# Designing a helical minibinder for a Bathyarchaeota nucleotidyl transferase domain protein

The chemical problem here is to cover a long, largely hydrophobic surface while accommodating the charged side chains and backbone groups around it. The target is a polymerase nucleotidyl transferase domain-containing protein from unclassified Candidatus Bathyarchaeota, and the binder has 73 residues and two main helices. Every structure and binding effect below is computed, not measured.

Target sequence: MDNLFEYPRLRVLVLFFDEPYRDFHLREVAKLAGVSPSTAKRFLGFYVARGFLVRSRKVNLGLFRADAANLGFRFMKLGYFMVKAESLIRFLGRVFEGSSVVLYGSCARGEDDRESDMDLLVVGKRVKRVDLSRFEKELDRKVTLLVYTCGEWEEKARMDKPFYERILVDGVVLHGDLPVVGG

Starting binder: EGSILERIFEFFERNAEQIENQMRRIRRRVRNRRVARRLVRVLRRKLPKDRHVLEFLEEMMRYSRRRRRRRRR

Modelled complex:
Amino acid sequence: MDNLFEYPRLRVLVLFFDEPYRDFHLREVAKLAGVSPSTAKRFLGFYVARGFLVRSRKVNLGLFRADAANLGFRFMKLGYFMVKAESLIRFLGRVFEGSSVVLYGSCARGEDDRESDMDLLVVGKRVKRVDLSRFEKELDRKVTLLVYTCGEWEEKARMDKPFYERILVDGVVLHGDLPVVGG
Amino acid sequence: EGSILERIFEFFERNAEQIENQMRRIRRRVRNRRVARRLVRVLRRKLPKDRHVLEFLEEMMRYSRRRRRRRRR
Repeated sequence: MDNLFEYPRLRVLVLFFDEPYRDFHLREVAKLAGVSPSTAKRFLGFYVARGFLVRSRKVNLGLFRADAANLGFRFMKLGYFMVKAESLIRFLGRVFEGSSVVLYGSCARGEDDRESDMDLLVVGKRVKRVDLSRFEKELDRKVTLLVYTCGEWEEKARMDKPFYERILVDGVVLHGDLPVVGG
Repeated sequence: EGSILERIFEFFERNAEQIENQMRRIRRRVRNRRVARRLVRVLRRKLPKDRHVLEFLEEMMRYSRRRRRRRRR
């Protein structure tokens, strides 16, 4: 809250990260971001010019929505998500020391919404059980964890090549290395 | 520790380094050259977009630096 509070332009953008398919009124944005309507209008215009947001075609409404397919928007959203998830990421690095930990799925692409799971892959060291409920509450979303030994991952990569390739292409490495199989 | 903008910026710097390391590892370890080239090409496309975001973040942080300079005056 305090770090975000110093960056009113970012506060405006974050509203759209949280609800990327929702229309926001100009005055609603001003209220939620804690800025004047004229300041909100200027910041919204800034994001529209960069393709992060789209203005409603209805002329008598000051409505704005995220362009959820815009790559700049998605990358900023991912970066913000990673900062919010820092405690979970540190926890996973400690618990799965010596392993690869990879974020994948819609969150890794910045394509997630409120209903999306945070999808995680671990390759390497086996751990009996991990309780992620605290982090699920902090992030307000379900966290799904797939754990493979290196041998199990090699078999998965052979049996389900599309999934393996998606991990290599979309995956964001949180700890260790990208789990590339030798051939 | 750092501001939220600085922490986001640092993530993208690390992510770009990771993508470059991933490309080198794929070239070295994936024996099928066609597969390796395809994967490297896909990963390379992610790099230019990260830099676009970094330029945007630098602009946003510039506003914060101006406020700090005014206070120090």

Each mutant is compared with the parent sequence, meaning the best design so far. Replacements are always in the binder.

## Helix 1 and the target's C-terminal tail

For F12→Y with I26→H, the predicted binding outlook is strongly negative. In the parent, F12 lies against target F75 and G79, while I26 grazes target V180. The mutant yields no reliable bound structure. Both replacements add polarity beside nonpolar surface, a plausible cost, but their effects cannot be separated.

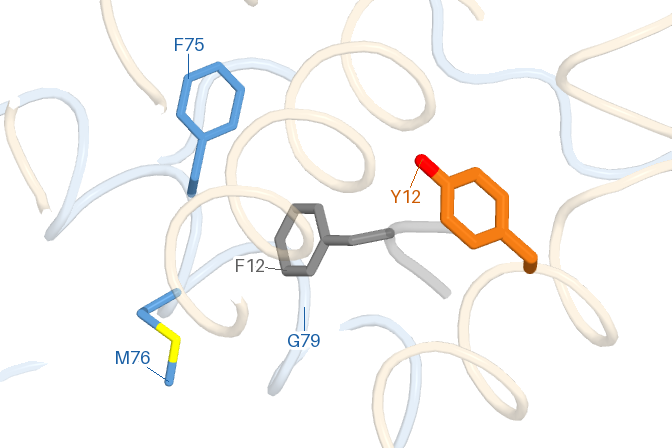
F12→Y overlaid on the parent's pose near target F75, M76 and G79, with the old side chain gray, the new one orange and target residues blue. Throughout, dashed lines are the polar contacts of just the one model drawn; a bond that most other predictions lack is treated as absent in the text.

Modeled next is V30→L, and it appears to impair binding severely. V30 sits in the loop between the binder's helices and only brushes target V180. With leucine, the complex cannot be placed with confidence. So faint a contact does not explain this, though the loop's shape may depend on valine.

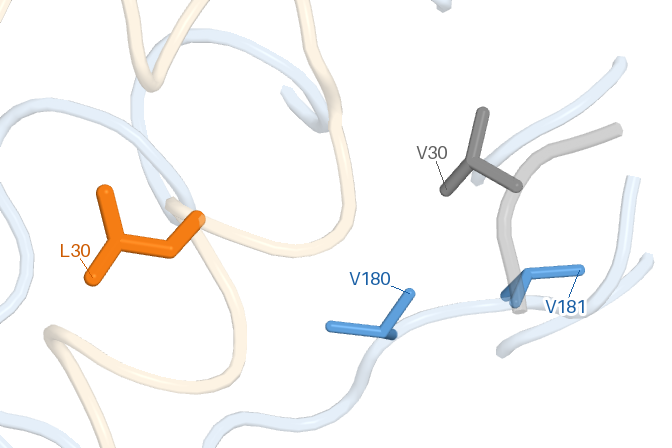
V30→L overlaid on the parent's pose beside target V180 and V181.

After N15→S and L39→E, the binder is predicted to bind more loosely. Position 15 gives up a marginal contact with target V172. In helix 2, L39 rests on target L168, whereas the glutamate lies against target V180, and binder R25 stops packing on target D177. Putting a charge among hydrophobic neighbors may be the cost. The starting design remains the parent.

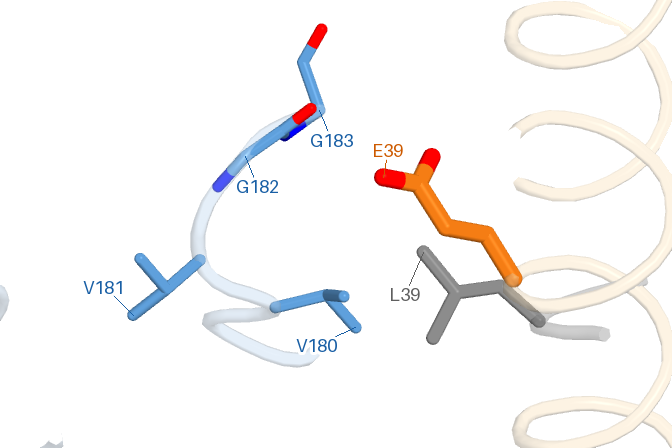
L39→E, with the old binder overlaid on the new pose, near target V180, V181, G182 and G183.

## Helix 2 and the aromatic patch

The mutant carrying S3→E, L43→A and F56→Y has diminished predicted binding and is set aside. S3, near the binder's N-terminus, loses its hydrogen bond and packing with target Y7, and A43 no longer reaches target L168 or V169. F56 nestles among target F46, Y47, R50, F52 and M76; tyrosine hydrogen-bonds to Y47 but leaves R50 and F52. Binder K46 also loses its bond to the target's V169 backbone. The new hydrogen bond apparently cannot offset these scattered losses.

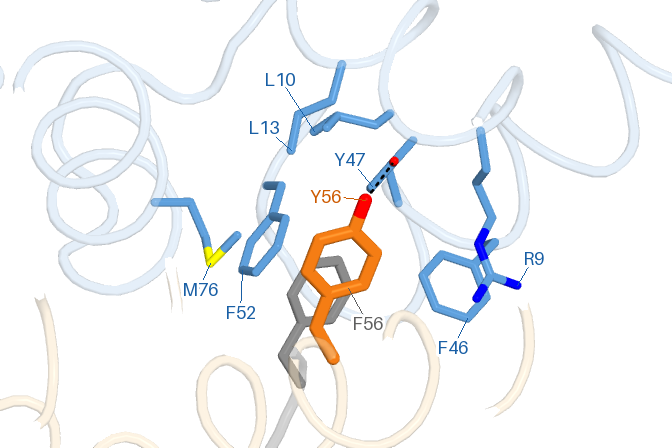
F56→Y among target R9, L10, L13, F46, Y47, F52 and M76.

With K49→H in place, predicted binding is far weaker than for the parent sequence. Lysine packs against target L71 and F75, while the histidine mutant has no dependable pose. A flexible chain may suit this surface better than a short, rigid ring.

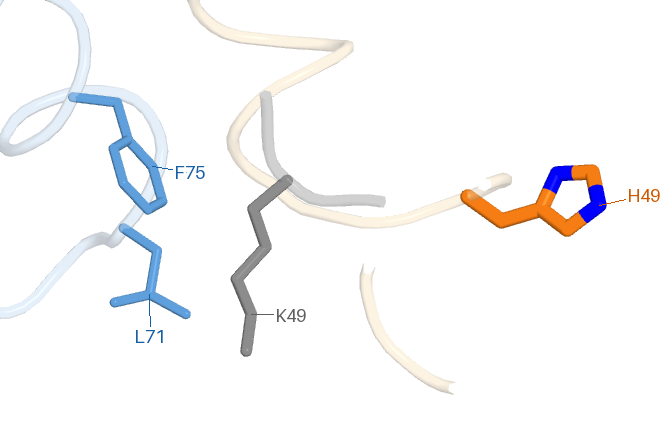
K49→H overlaid on the parent's pose next to target L71 and F75.

Predicted binding after R29→T and E59→F is much worse than the parent's. R29, at the end of helix 1, just reaches target G182. E59 lies on target F46 and forms a salt bridge with target R50. No convincing complex emerges. Phenylalanine cannot make that charge pair, a reasonable suspect, although T29 may contribute. The parent is unchanged.

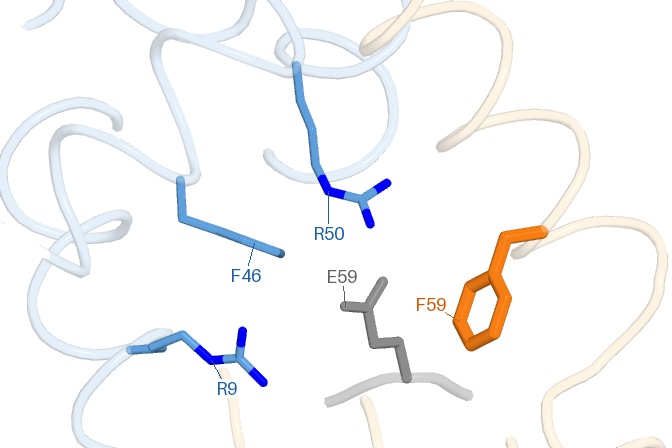
E59→F overlaid on the parent's pose near target R9, F46 and R50.

## Helix 1 along the hydrophobic face

For I8→M, the predicted binding outlook is positive. Isoleucine covers target G79 and Y80; methionine keeps both and extends to target M76 and V83, although binder L39 slips off target L168. Glycine leaves a hollow in the target helix, and a longer, unbranched side chain probably fills the space around it better. This mutant becomes the parent sequence.

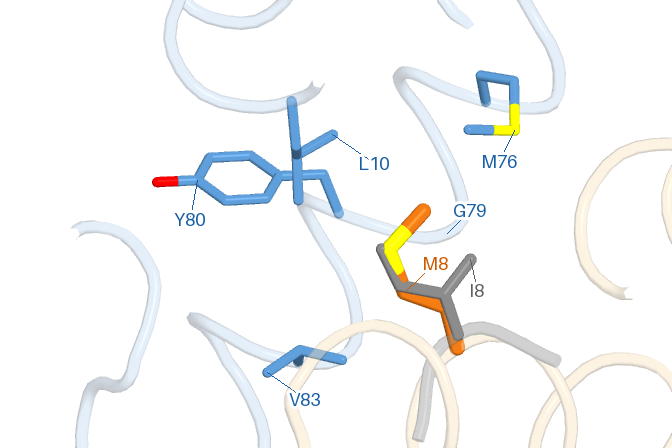
I8→M with target L10, M76, G79, Y80 and V83.

The next model combines Q18→E and E59→P, and they appear to impair predicted binding greatly. Q18 packs on target V173 and hydrogen-bonds to target D177, while E59 pairs with target R50. The mutant has no trustworthy pose. Glutamate could repel D177, and proline both removes a salt bridge and tends to disrupt a helix, so either might suffice.

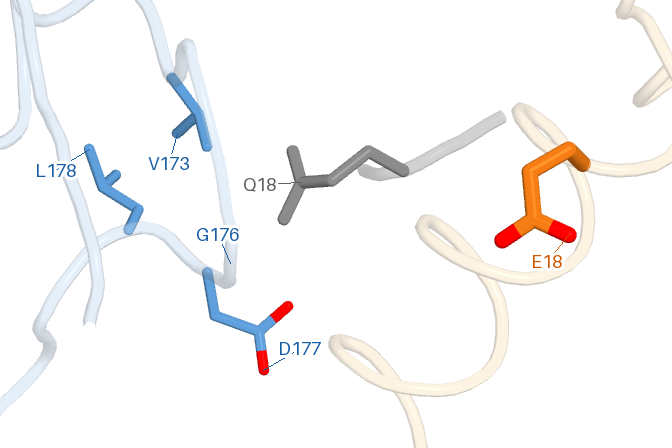
Q18→E overlaid on the parent's pose beside target V173, G176, D177 and L178.

After F12→K, L57→I and R68→M, the binder is predicted to bind less tightly, so the parent stays. K12 still touches target F75 but no longer covers G79. In helix 2, I57 retains leucine's contact with target M76, and M68 grazes target E6, where arginine had no lasting partner. Swapping a ring for a charge on the hydrophobic face seems the likeliest cause, though it is not tested alone.

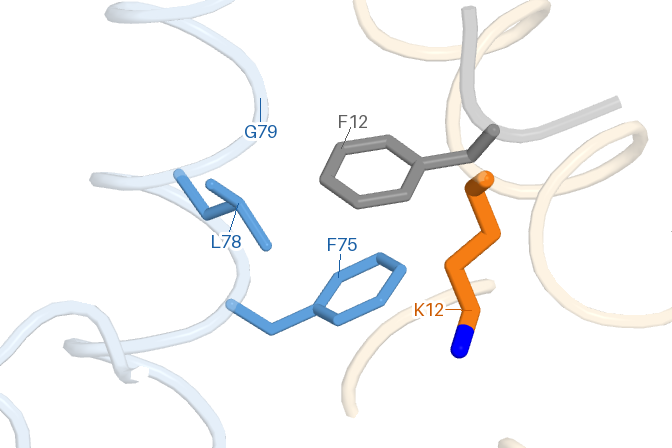
F12→K against target F75, L78 and G79.

The mutant with N15→Q and Q22→N shows enhanced predicted binding and becomes the parent. Position 15 trades a light touch on target V173 for equally light ones on target F75, L78 and V172. N22 stays on target L178 but loses glutamine's hydrogen bond to that backbone and its packing on target D177. Farther away, binder I4 gains packing on target D2 and L4, and binder R7 pairs with D2. The local contacts do not explain the gain well; the helix may simply seat better overall.

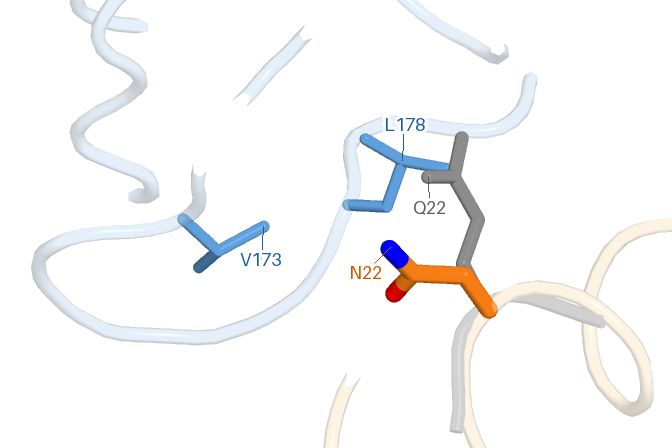
Q22→N, with the old binder overlaid on the new pose, beside target V173 and L178.

## The aromatic patch and the polar rim

With K49→Q, V53→T and S64→Q in place, predicted binding is stronger than for the parent, and all three are carried forward. Q49 keeps target L71 and F75 but leaves G72, consistent with a flexible chain fitting here even without a charge. T53 keeps target F75 but leaves M76. Q64 preserves serine's packing on target Y7 and adds a hydrogen bond to the target's E6 backbone. That extra reach is an attractive explanation, but no mutant isolates it.

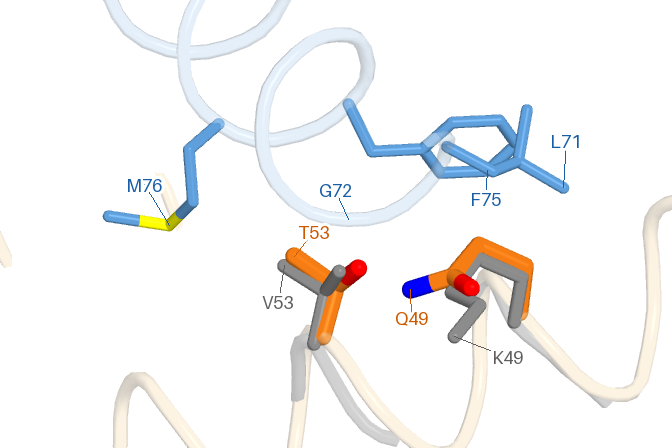
K49→Q and V53→T near target L71, G72, F75 and M76.

Modeled binding after I4→V, R7→Y and F56→L is on par with the parent's, which is retained. Position 4 moves from target L4 to target N3, Y7 and V83. Binder Y7 packs on target M82, V83 and E86, giving up arginine's salt bridges to D2 and E86. L56 touches the same target residues as phenylalanine, suggesting that this pocket can accept a nonaromatic hydrophobe. Gains and losses may balance.

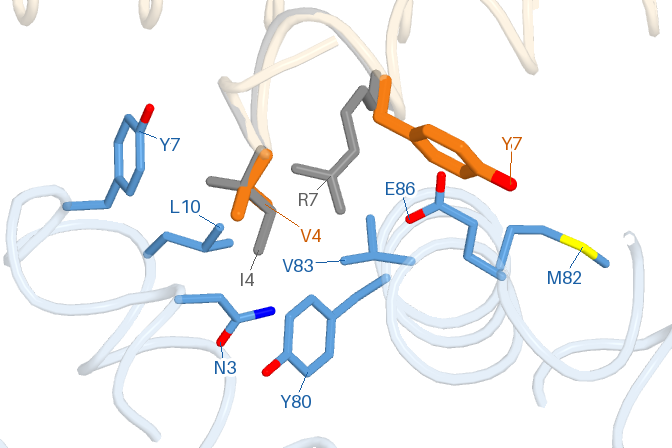
I4→V and R7→Y with target N3, Y7, L10, Y80, M82, V83 and E86.

For R25→Y, K46→Y and R68→K, the predicted binding outlook is neutral, and the parent stays. Position 25 abandons its salt bridge to target D177 and its bond to the L178 backbone. It instead packs on target L168 and V180 and hydrogen-bonds to Y164 and the V181 backbone. Y46 exchanges lysine's bond to the target's V169 backbone for one to D170, and packs on L71, F75 and V169. K68 pairs with target E6. Since binder N21, N22 and R29 also lose contacts, this looks like an alternative arrangement of similar worth.

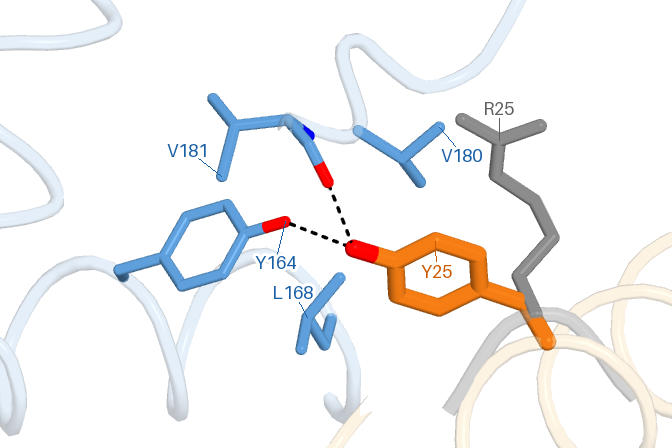
R25→Y, with the old binder overlaid on the new pose, near target Y164, L168, V180 and V181.

Modeled together, V35→R, M60→L and Y63→D appear to leave binding essentially unaffected and are not kept. R35 forms a salt bridge with target E165, which valine only skims, but also approaches the like charge of target K161. Position 60 shifts from target L10 to R9 and F46. D63 trades tyrosine's packing on target R9 and F43 for a salt bridge to R9. Each new charge pair comes with a possible cost.

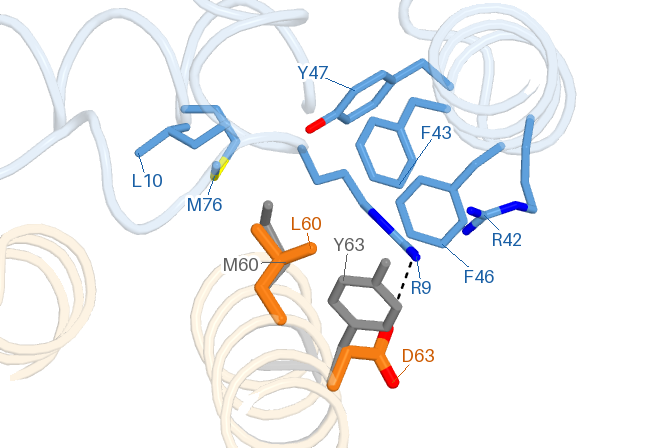
M60→L and Y63→D among target R9, L10, R42, F43, F46, Y47 and M76.

After M60→L alone, the binder is expected to bind as before, so methionine stays. Leucine again leaves target L10 for R9 and F46, suggesting that either hydrophobe serves. It also implies that the other two replacements in the previous mutant have little net effect.

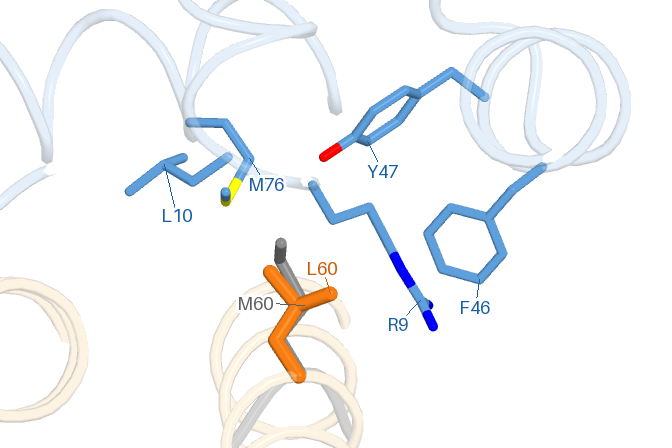
M60→L beside target R9, L10, F46, Y47 and M76.

The Q18→Y mutant has sharply diminished predicted binding. Tyrosine still packs on target V173, but the binder shifts. Despite new contacts from binder F12, Q15 and L39, N21 loses its hydrogen bond to target D177, I26 leaves target L168, and R29 leaves target V180. The bulky ring probably displaces this end of helix 1.

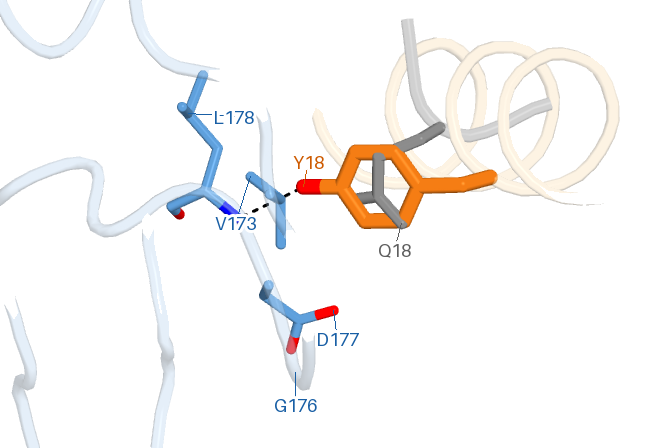
Q18→Y near target V173, G176, D177 and L178.

## The whole interface

The best design carries I8→M, N15→Q, Q22→N, K49→Q, V53→T and S64→Q. It is predicted to bind far better than the start, with a confidently modeled interface.

Final binder: EGSILERMFEFFERQAEQIENNMRRIRRRVRNRRVARRLVRVLRRKLPQDRHTLEFLEEMMRYQRRRRRRRRR

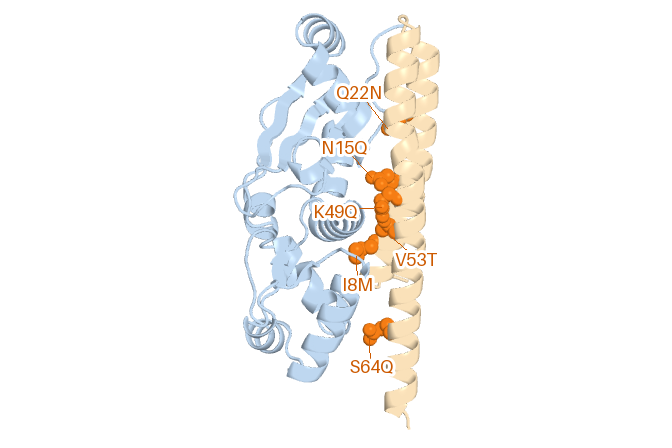
The final complex, with the target pale blue, the binder pale orange and side chains that differ from the start shown as orange spheres.

The predictions favor a hydrophobic center, with binder M8, F11 and F12 over the target helix from F75 to V83. Methionine at position 8 is the one gain shown by a single replacement. Helix 2 adds F56 in the pocket around target F46, F52 and M76, and L39, V42 and L43 on target V169. Leucine appears acceptable at 60 and, alongside other replacements, at 56.

Around that center, the favored design uses glutamine at 15, 18, 49 and 64, asparagine at 22 and threonine at 53. Binder R7, R25, R38 and E59 pair with target D2/E86, D177, E165 and R50, respectively, although tyrosine packing seems able to substitute at 7 and 25.

The clearest things to avoid are leucine at 30, histidine at 49 and tyrosine at 18, each predicted to be costly alone. More tentatively, since the evidence comes from combined mutants, the predictions disfavor added polarity at 12 and 39 and giving up glutamate at 59.